# An antibody Fv against a Dyadobacter DUF695 protein

The binder covers a patch of β-strands and an adjoining, positively charged loop on a DUF695 domain-containing protein from unclassified Dyadobacter. All structures and binding outcomes here come from computation, not measurement.

Target sequence: MQSEFYPFQADDTRLYFDFLSVSPEKTIRKAVIFTPLSARKMFNLALVDVRPDGSVCDKTISNNGDFEKIMATVFQCVARFFEYYPWAQVYLQANTPARNRLYRIIISKELSQIKKYYEIYGTNDSVTEPFEVEKEYHHYIIKFKRI

Starting Fv: VH: QVQLPESGPRLVKPSETLSLTCSVSGESITTFGRYYTWIRQHPGKGLEWIGNIDYLRSTSYSPSLKTRLTISIDTSKNQFYLRLNSATAADTAVYYCARDAELIDPSGNTSTRMGVWGQGTTVTVSS VL: DIVMTQSPLSLPVTPGEPASISCRSSQSLVYSNGLTWLDWYLQKPGQSPQLLIYLASNRVSGVPDRFSGSGSGTYFTLKISRVEAEDVGVYYCMQDFGEPDTFGQGTKVEIK

Structure prediction before any mutation:
Amino acid sequence: MQSEFYPFQADDTRLYFDFLSVSPEKTIRKAVIFTPLSARKMFNLALVDVRPDGSVCDKTISNNGDFEKIMATVFQCVARFFEYYPWAQVYLQANTPARNRLYRIIISKELSQIKKYYEIYGTNDSVTEPFEVEKEYHHYIIKFKRI
Amino acid sequence: QVQLPESGPRLVKPSETLSLTCSVSGESITTFGRYYTWIRQHPGKGLEWIGNIDYLRSTSYSPSLKTRLTISIDTSKNQFYLRLNSATAADTAVYYCARDAELIDPSGNTSTRMGVWGQGTTVTVSS
Amino acid sequence: DIVMTQSPLSLPVTPGEPASISCRSSQSLVYSNGLTWLDWYLQKPGQSPQLLIYLASNRVSGVPDRFSGSGSGTYFTLKISRVEAEDVGVYYCMQDFGEPDTFGQGTKVEIK
Repeated sequence: MQSEFYPFQADDTRLYFDFLSVSPEKTIRKAVIFTPLSARKMFNLALVDVRPDGSVCDKTISNNGDFEKIMATVFQCVARFFEYYPWAQVYLQANTPARNRLYRIIISKELSQIKKYYEIYGTNDSVTEPFEVEKEYHHYIIKFKRI
Repeated sequence: QVQLPESGPRLVKPSETLSLTCSVSGESITTFGRYYTWIRQHPGKGLEWIGNIDYLRSTSYSPSLKTRLTISIDTSKNQFYLRLNSATAADTAVYYCARDAELIDPSGNTSTRMGVWGQGTTVTVSS
Repeated sequence: DIVMTQSPLSLPVTPGEPASISCRSSQSLVYSNGLTWLDWYLQKPGQSPQLLIYLASNRVSGVPDRFSGSGSGTYFTLKISRVEAEDVGVYYCMQDFGEPDTFGQGTKVEIK
């Protein structure tokens, strides 16, 4: 979708992306990081704040009032990841209940556009099923539709 | 102890469809993190990955076979299938099915790797 | 496709002596978290392949400790410290980082 998103940079592996979240009050450096898991073909997606010393923080809920723009940026990063790794699965788990609700809201809002290019699933108690807007999930799996 | 029996016709005529079944025992084919894989080995040659179907029922195919290849599942029978259209003599091989197994290292970390293999079935494509 | 190249392709051995097999990938299989998407298989005569080493260096339970795997980046080694007669067969390296999954050509280990 052509939602407004922040400019971002990617490393050569397409596993690390960073961008600046900007408001009148502050600028926050964000990173989208894909980390291979020991489960085959699976990568963890993390959205984190990057501190000045280069360390990352995944416990802060950034609130520049721009969560939709941040998530649009994350979707662009996911698209670039899948250009390089179209066979992979992306594991997404929120680190707080508040962030989990936000992920669910955004996924629900954008579901028809997401489904054009991706399959998206939710998991509870080891049961994985196609994402349903009425349900809460412990984590989410995103897979590129390969036609 | 663990078995993934392959079954299907052992002789296939050229231009016909090569069809094989892998029966999965001991778990649901939709168990989280599982990949169910077809691999073949031509006479006197090495191993070739054909494709897989994952726990999300999504398929991945070898690019060289993709236009002729279908991998599918029947969850009620706990089986997955290989269908290779327009068979030629070049498709003569031993066909294996395999699945991911959970492996635990000495530190207690779990990995999923292709650790369970069937015994293989020979398919000959010949007039 | 990620190309996996094994050397040697044939390895005659004397029982009790060490053996070493190399595998080279056309691109790196190692990530910043230390995971290396490289596995080793043995296919004994008349048998299905069996997984020996996973993620470059981890032995599957029940695999003798005379087998060890090592390597980083694009170059990987399987070593047998003291070859036994039961170790004969064809050894394959395999990557599953990329698609398609790809195997090396195989290294046939046999008693000379």

Binder residues carry H: or L: for the heavy or light chain, and target residues have no prefix. Numbering is sequential along each chain.

Initially, acidic residues in CDR-H3 and CDR-L3 pair with Arg40, Lys41 and Arg146. CDR-L1 lies over Pro36, while CDR-H1 and CDR-H2 cover the strands around Met42, Gln89 and Lys143.

## The Gln89 and Lys143 face

Problem: What does H:Ser58Trp do in CDR-H2?

Solution: It is predicted to diminish binding sharply, so the starting design stays. Serine only grazes Glu119 and Lys143, and with tryptophan no reliable pose emerges. The bulky ring may be hard to accommodate in this particular background.

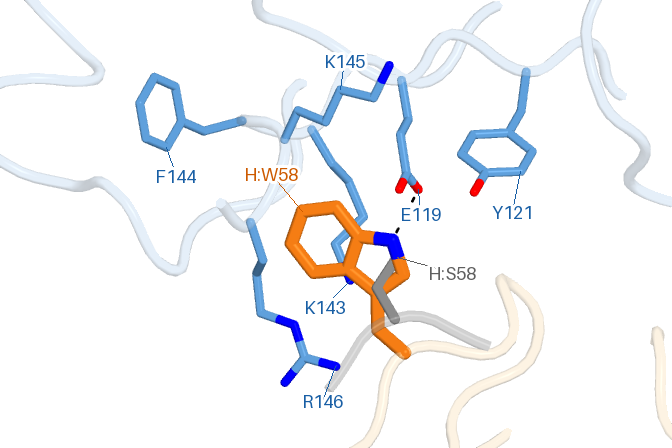
H:Ser58Trp near Glu119, Tyr121 and Lys143, with the old side chain gray, the new one orange and target residues blue. Throughout, dashed lines are the polar contacts of just the one model drawn; some don't hold up in repeat predictions, and the text doesn't count them.

Problem: How do H:Tyr35Gly, H:Ser111Lys and L:Gly98Met fare together?

Solution: Computed binding goes down steeply, and the mutant is dropped. Originally, H:Tyr35 rests against Lys41 and hydrogen-bonds to Gln89, H:Ser111 meets Ser38, and the L:Gly98 backbone bonds to Lys41. The mutant cannot be placed reliably. Losing a ring, adding positive charge near a basic loop or replacing a flexible glycine could each contribute.

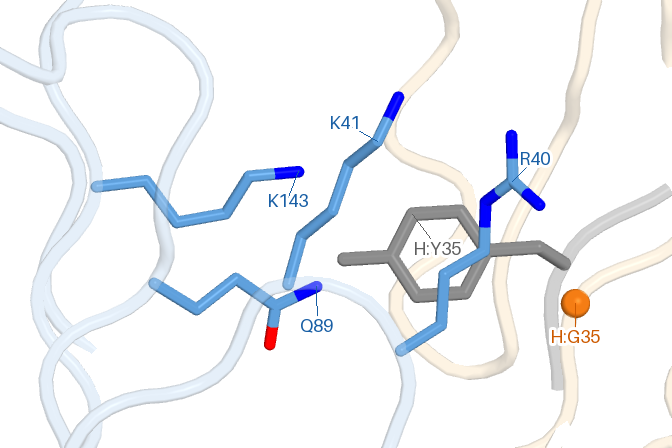
H:Tyr35Gly beside Arg40, Lys41 and Gln89.

Problem: What follows from H:Asp54Ala, H:Arg113Thr and L:Gly98Met?

Solution: This is a far poorer predicted binder, also discarded. Alanine cannot make the hydrogen bond to Gln89 or the salt bridge to Lys143 that H:Asp54 provides, while H:Arg113 only brushes Ser38 and Arg40. The new pose is uncertain. L:Gly98Met is again a suspect, but is not isolated.

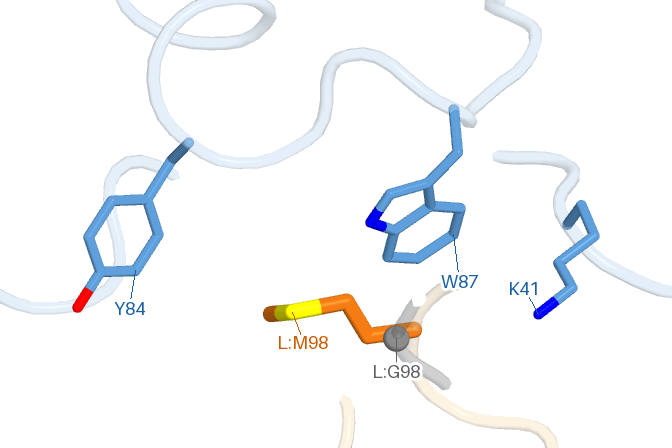
L:Gly98Met near Lys41, Tyr84 and Trp87, with the mutant laid onto the earlier design's pose.

## CDR-H1 and CDR-L1

Problem: What is the effect of H:Tyr36Asn with L:Thr36Ile?

Solution: The pair is predicted to boost binding and gives the best design so far. Neither position holds a steady target contact before or after, so the effect is probably indirect, perhaps through loop shape. H:Ser60 gains a hydrogen bond to Arg146, and H:Thr112 trades its bond to the Arg40 backbone for a backbone pairing with Ser38. The bonds from H:Asp54 to Gln89 and L:Gly98 to Lys41 disappear.

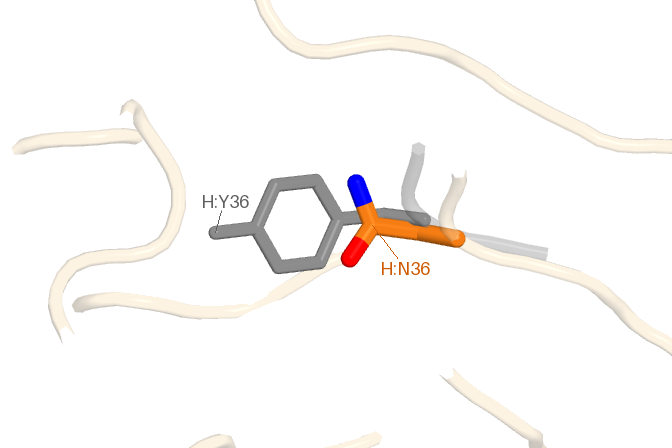
H:Tyr36Asn, with no target residue close enough to draw.

## CDR-H2 and the loops around Arg40

Problem: How does H:Ser58Trp behave in this new background?

Solution: Computed binding is about unchanged, and serine stays. Tryptophan exchanges serine's hydrogen bond to Lys143 for one to Tyr121 and lies against Glu119, Lys143, Phe144 and Lys145. H:Ser60 loses its bond to Arg146, so gains and losses may cancel. The same mutation can evidently fare very differently in different backgrounds.

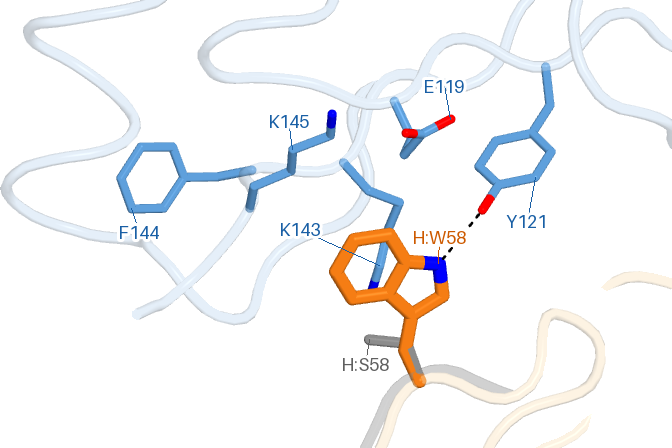
H:Ser58Trp among Glu119, Tyr121, Lys143, Phe144 and Lys145.

Problem: What happens with H:Tyr55Leu and H:Thr112Met?

Solution: The mutant is predicted to bind far more weakly and is set aside. H:Tyr55 both leans on and hydrogen-bonds to Gln89, while H:Thr112 pairs with the Ser38 backbone and touches Ala39. No dependable pose remains. Leucine's lack of a ring and hydroxyl is a plausible cause, though methionine may share the blame.

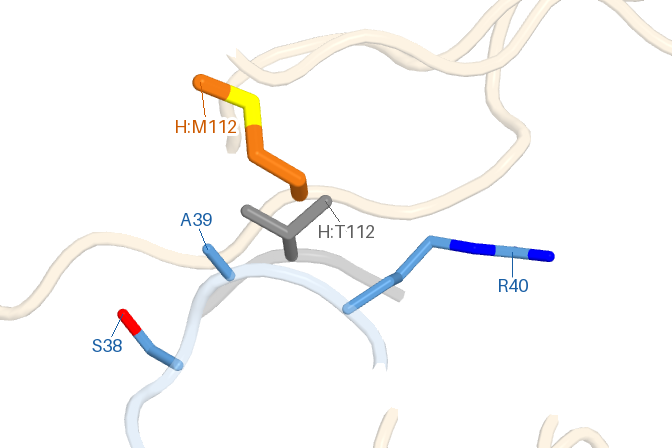
H:Thr112Met beside Ser38, Ala39 and Arg40.

Problem: What does L:Phe97Gln do in CDR-L3?

Solution: Expected affinity stays about level, and the mutation is not kept. Either side chain only skims Trp87, suggesting that the phenyl ring contributes little. Elsewhere, H:Ser58 loses its hydrogen bond to Lys143.

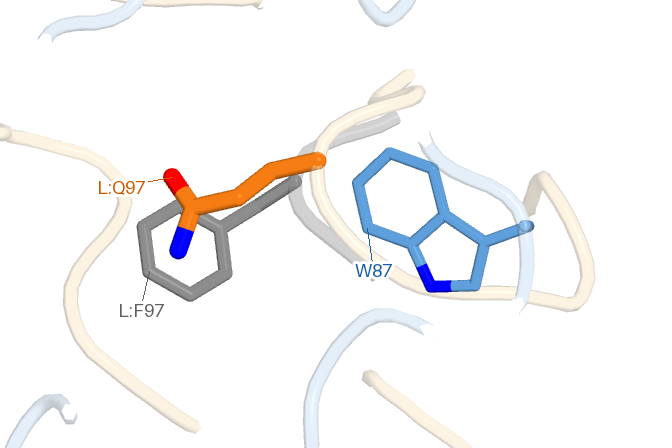
L:Phe97Gln next to Trp87.

Problem: How does H:Tyr35Asn fare in CDR-H1?

Solution: It is a comparable predicted binder, so tyrosine remains. The smaller asparagine gives up the Gln89 hydrogen bond and most of the packing against Arg40 and Lys41. H:Asp54 picks up a bond to Gln89, which may compensate.

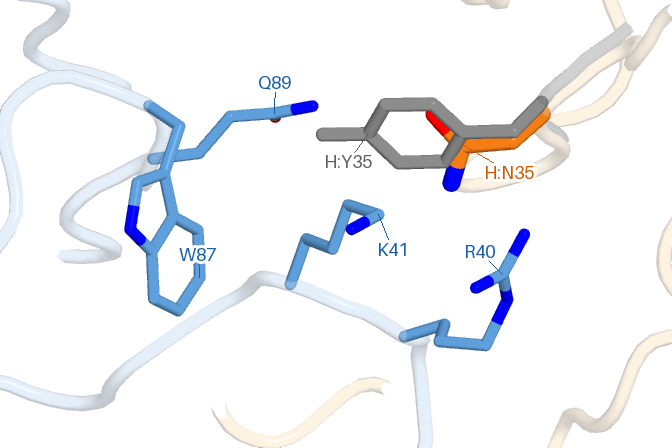
H:Tyr35Asn with Arg40, Lys41, Trp87 and Gln89.

Problem: What comes of H:Gly33Lys in the same loop?

Solution: It is expected to reduce affinity, and glycine stays. Glycine has no lasting target contact, whereas lysine reaches Ala39. H:Thr112 regains its bond to the Arg40 backbone, but H:Phe32 loses its packing against Met42. That lost hydrophobic contact, or extra positive charge near the basic loop, may outweigh the gains.

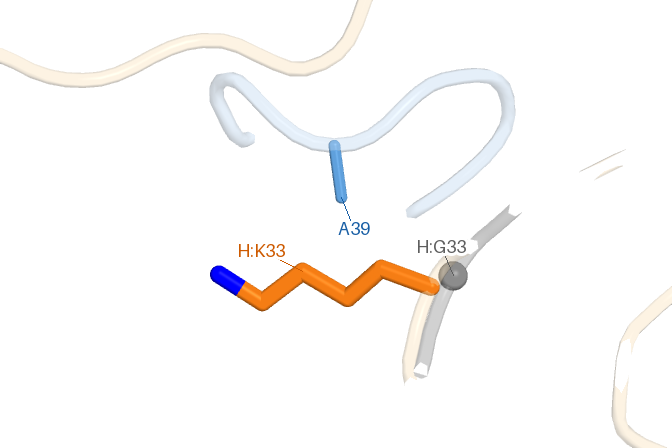
H:Gly33Lys beside Ala39.

Problem: What do H:Tyr35Trp, H:Arg113Tyr and L:Trp37Arg do together?

Solution: Computed binding hardly moves, and none is carried forward. H:Trp35 still lies against Lys41 but gives up Arg40 and Gln89, the latter now bonded by H:Asp54. H:Tyr113 only grazes Arg40, against which the arginine packs. L:Arg37 replaces ring packing at Pro36 with a hydrogen bond to the Ser38 backbone. New polar contacts may offset the lost packing.

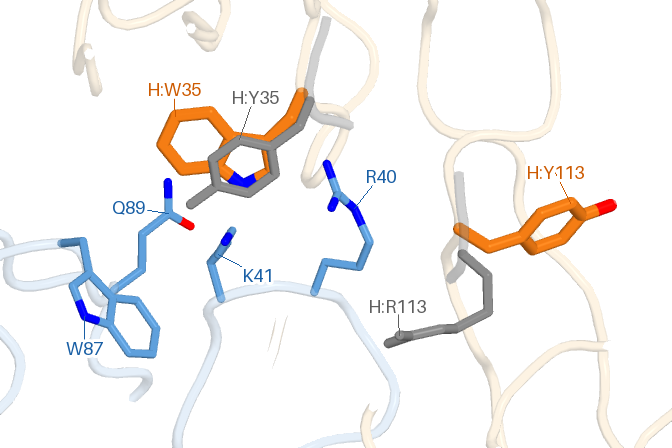
H:Tyr35Trp and H:Arg113Tyr with Arg40, Lys41, Trp87 and Gln89.

Problem: What does H:Tyr35Trp do alone?

Solution: The mutant is predicted to bind about as tightly and is not adopted. Tryptophan keeps the Lys41 packing and hydrogen-bonds to the Arg40 backbone instead of Gln89. H:Asp54 again takes over at Gln89, while H:Ser60 releases Arg146. In this background, the position seems to accept hydrogen-bonding side chains of quite different sizes.

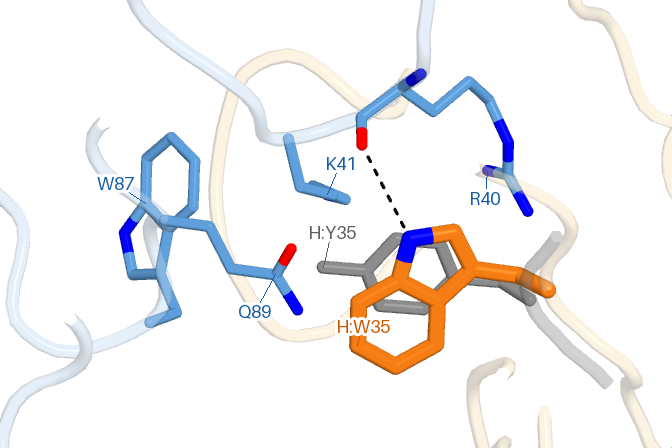
H:Tyr35Trp near Arg40, Lys41 and Gln89.

Problem: What results from combining H:Ser58Trp, H:Ser111Ala and H:Thr112Ile?

Solution: The combination is expected to enhance affinity and becomes the best design so far. H:Trp58 again bonds to Tyr121 and covers Glu119 and Lys143 through Lys145. H:Ala111, like serine, only brushes Ser38. H:Ile112 keeps threonine's backbone bond and Ala39 contact while adding packing against Ser38, and L:Gly98 regains its bond to Lys41.

Since H:Ser58Trp alone is neutral in this background, at least one CDR-H3 mutation appears necessary. Isoleucine, branched like threonine but larger and nonpolar, is a plausible contributor.

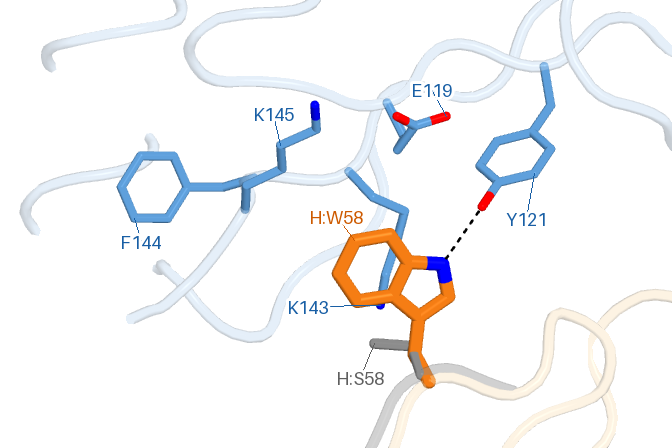
H:Ser58Trp with Glu119, Tyr121 and Lys143 through Lys145.

## The light chain and the stretch from Thr35 to Lys41

Problem: What is the effect of L:Pro100Leu in CDR-L3?

Solution: Computed binding goes up, making this the best design so far. Neither residue steadily touches the target, so direct contacts do not explain it. Removing proline's backbone constraint may let the acidic loop settle differently, and L:Asp96 does gain packing against Arg40. Meanwhile, H:Asp54 swaps its Lys143 salt bridge for a Gln89 hydrogen bond, and H:Trp58 leaves Lys145.

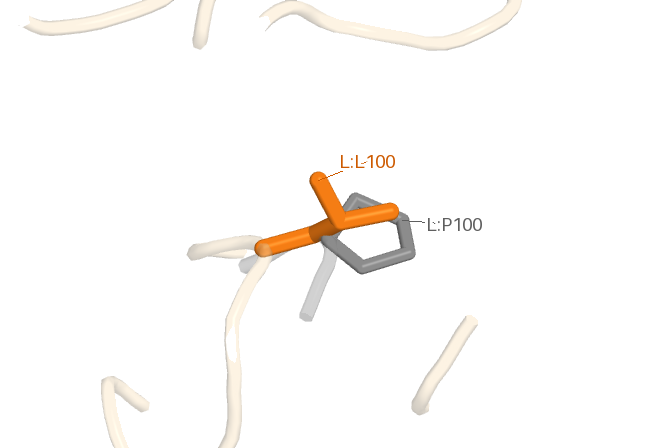
L:Pro100Leu, with no target residue near enough to show.

Problem: How does L:Ser32Phe fare in CDR-L1?

Solution: Predicted affinity is much the same, so serine stays. Serine scarcely reaches Leu15 and Phe34, whereas phenylalanine lies against Leu15, Thr35 and Pro36. Neighboring residues also gain packing, but H:Asp54 loses its Gln89 bond. Covering more of this largely nonpolar patch brings no evident net benefit.

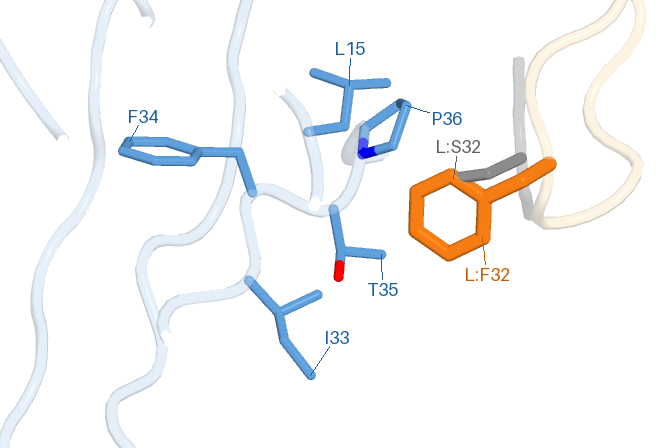
L:Ser32Phe near Leu15, Phe34, Thr35 and Pro36.

Problem: What happens with L:Glu99Asp and L:Asp101Trp in CDR-L3?

Solution: The pair is predicted to diminish binding and is dropped. L:Glu99 rests on Trp87 and forms a salt bridge with Arg146, whereas the shorter aspartate pairs with Lys41. L:Trp101 lies against Arg40 but cannot replace aspartate's salt bridges to Arg40 and Lys41. Poorer charge pairing is a likely cause, although heavy-chain contacts also shift and neither mutation is isolated.

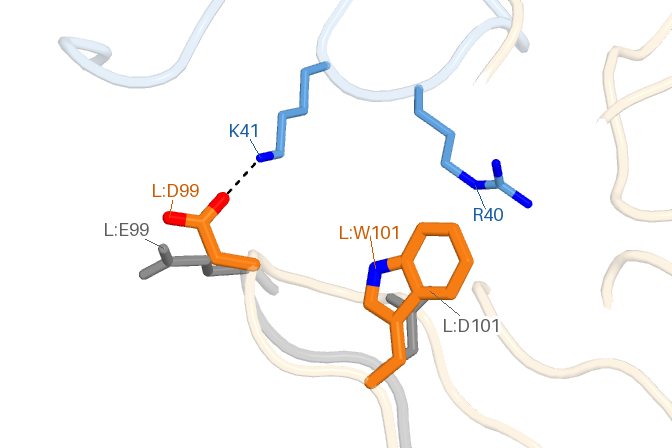
L:Glu99Asp and L:Asp101Trp near Arg40 and Lys41, with the old binder laid onto the new pose.

Problem: What follows from L:Asn33Leu with L:Asp101Glu?

Solution: Computed binding holds roughly steady, and neither is kept. Glutamate preserves the salt bridges to Arg40 and Lys41, suggesting that charge matters more than length here. Leucine loses asparagine's packing against Thr35 and Pro36 and its bond to the Pro36 backbone. Other contacts rearrange, and gains such as L:Tyr31 against Tyr85 may compensate.

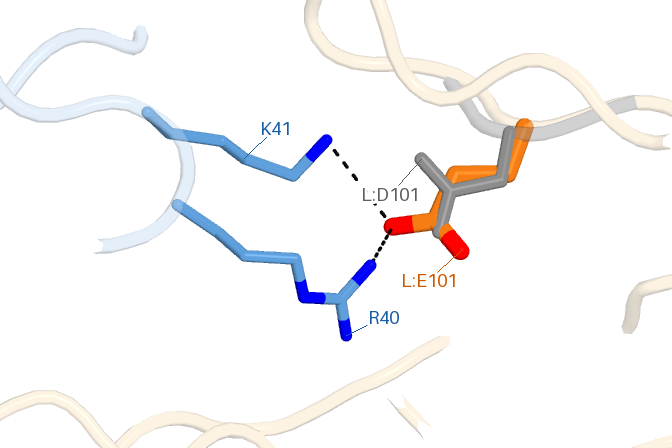
L:Asp101Glu beside Arg40 and Lys41.

Problem: What does H:Ile112Tyr do in CDR-H3?

Solution: It gives a similar predicted binder, so isoleucine remains. Both residues lie against Ser38 and Ala39 and make the same backbone bond to Ser38, so the ring seems to add little. H:Arg113 also comes close to the like-charged Arg40.

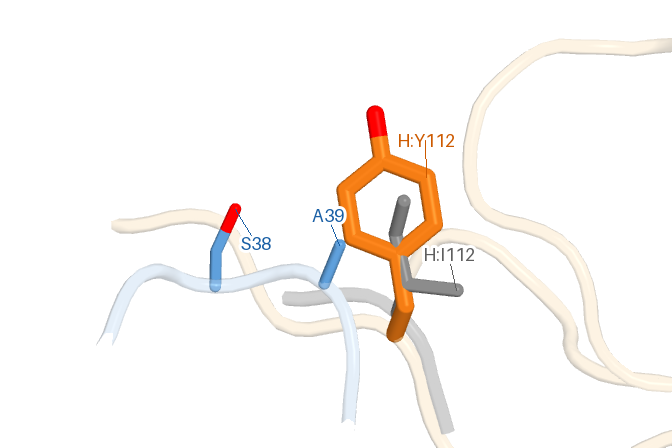
H:Ile112Tyr beside Ser38 and Ala39.

## The whole interface

The best design overall carries H:Tyr36Asn, H:Ser58Trp, H:Ser111Ala, H:Thr112Ile, L:Thr36Ile and L:Pro100Leu. It is predicted to bind far more tightly than the start, with a confidently modelled interface.

Final Fv: VH: QVQLPESGPRLVKPSETLSLTCSVSGESITTFGRYNTWIRQHPGKGLEWIGNIDYLRWTSYSPSLKTRLTISIDTSKNQFYLRLNSATAADTAVYYCARDAELIDPSGNTAIRMGVWGQGTTVTVSS VL: DIVMTQSPLSLPVTPGEPASISCRSSQSLVYSNGLIWLDWYLQKPGQSPQLLIYLASNRVSGVPDRFSGSGSGTYFTLKISRVEAEDVGVYYCMQDFGELDTFGQGTKVEIK

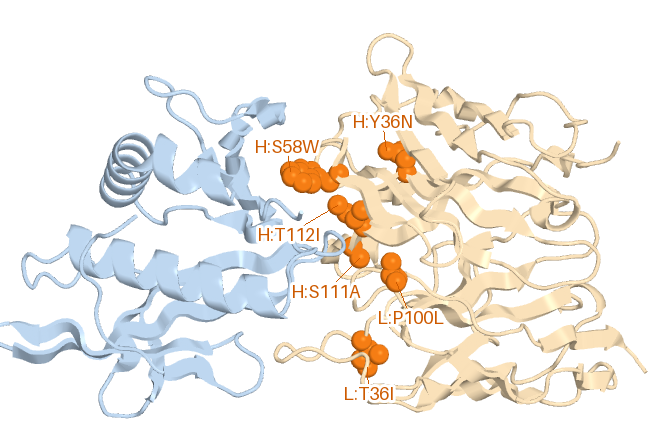
The final complex, with the target pale blue, the binder pale orange and side chains that differ from the start as orange spheres.

The predictions favor acidic side chains facing the target's basic residues: H:Asp100 and L:Asp96 at Arg40, aspartate or glutamate at L:101 for Arg40 and Lys41, and L:Glu99 at Arg146. On the strands, they favor aromatic and hydrophobic packing from H:Phe32, H:Leu56 and, in a suitable background, H:Trp58, with H:Asp54 and H:Tyr55 hydrogen-bonding to Gln89. Isoleucine or tyrosine at H:112 suits Ser38 and Ala39, while L:Tyr31 and L:Asn33 cover Pro36. Positions outside direct contact also matter, as leucine at L:100 shows.

They disfavor lysine at H:33, along with combinations that remove the acid at L:101 or replace H:Asp54, H:Tyr55 or L:Gly98, though individual blame there remains uncertain. Extra aromatic bulk alone brings no predicted gain at H:35, H:58, H:112 or L:32.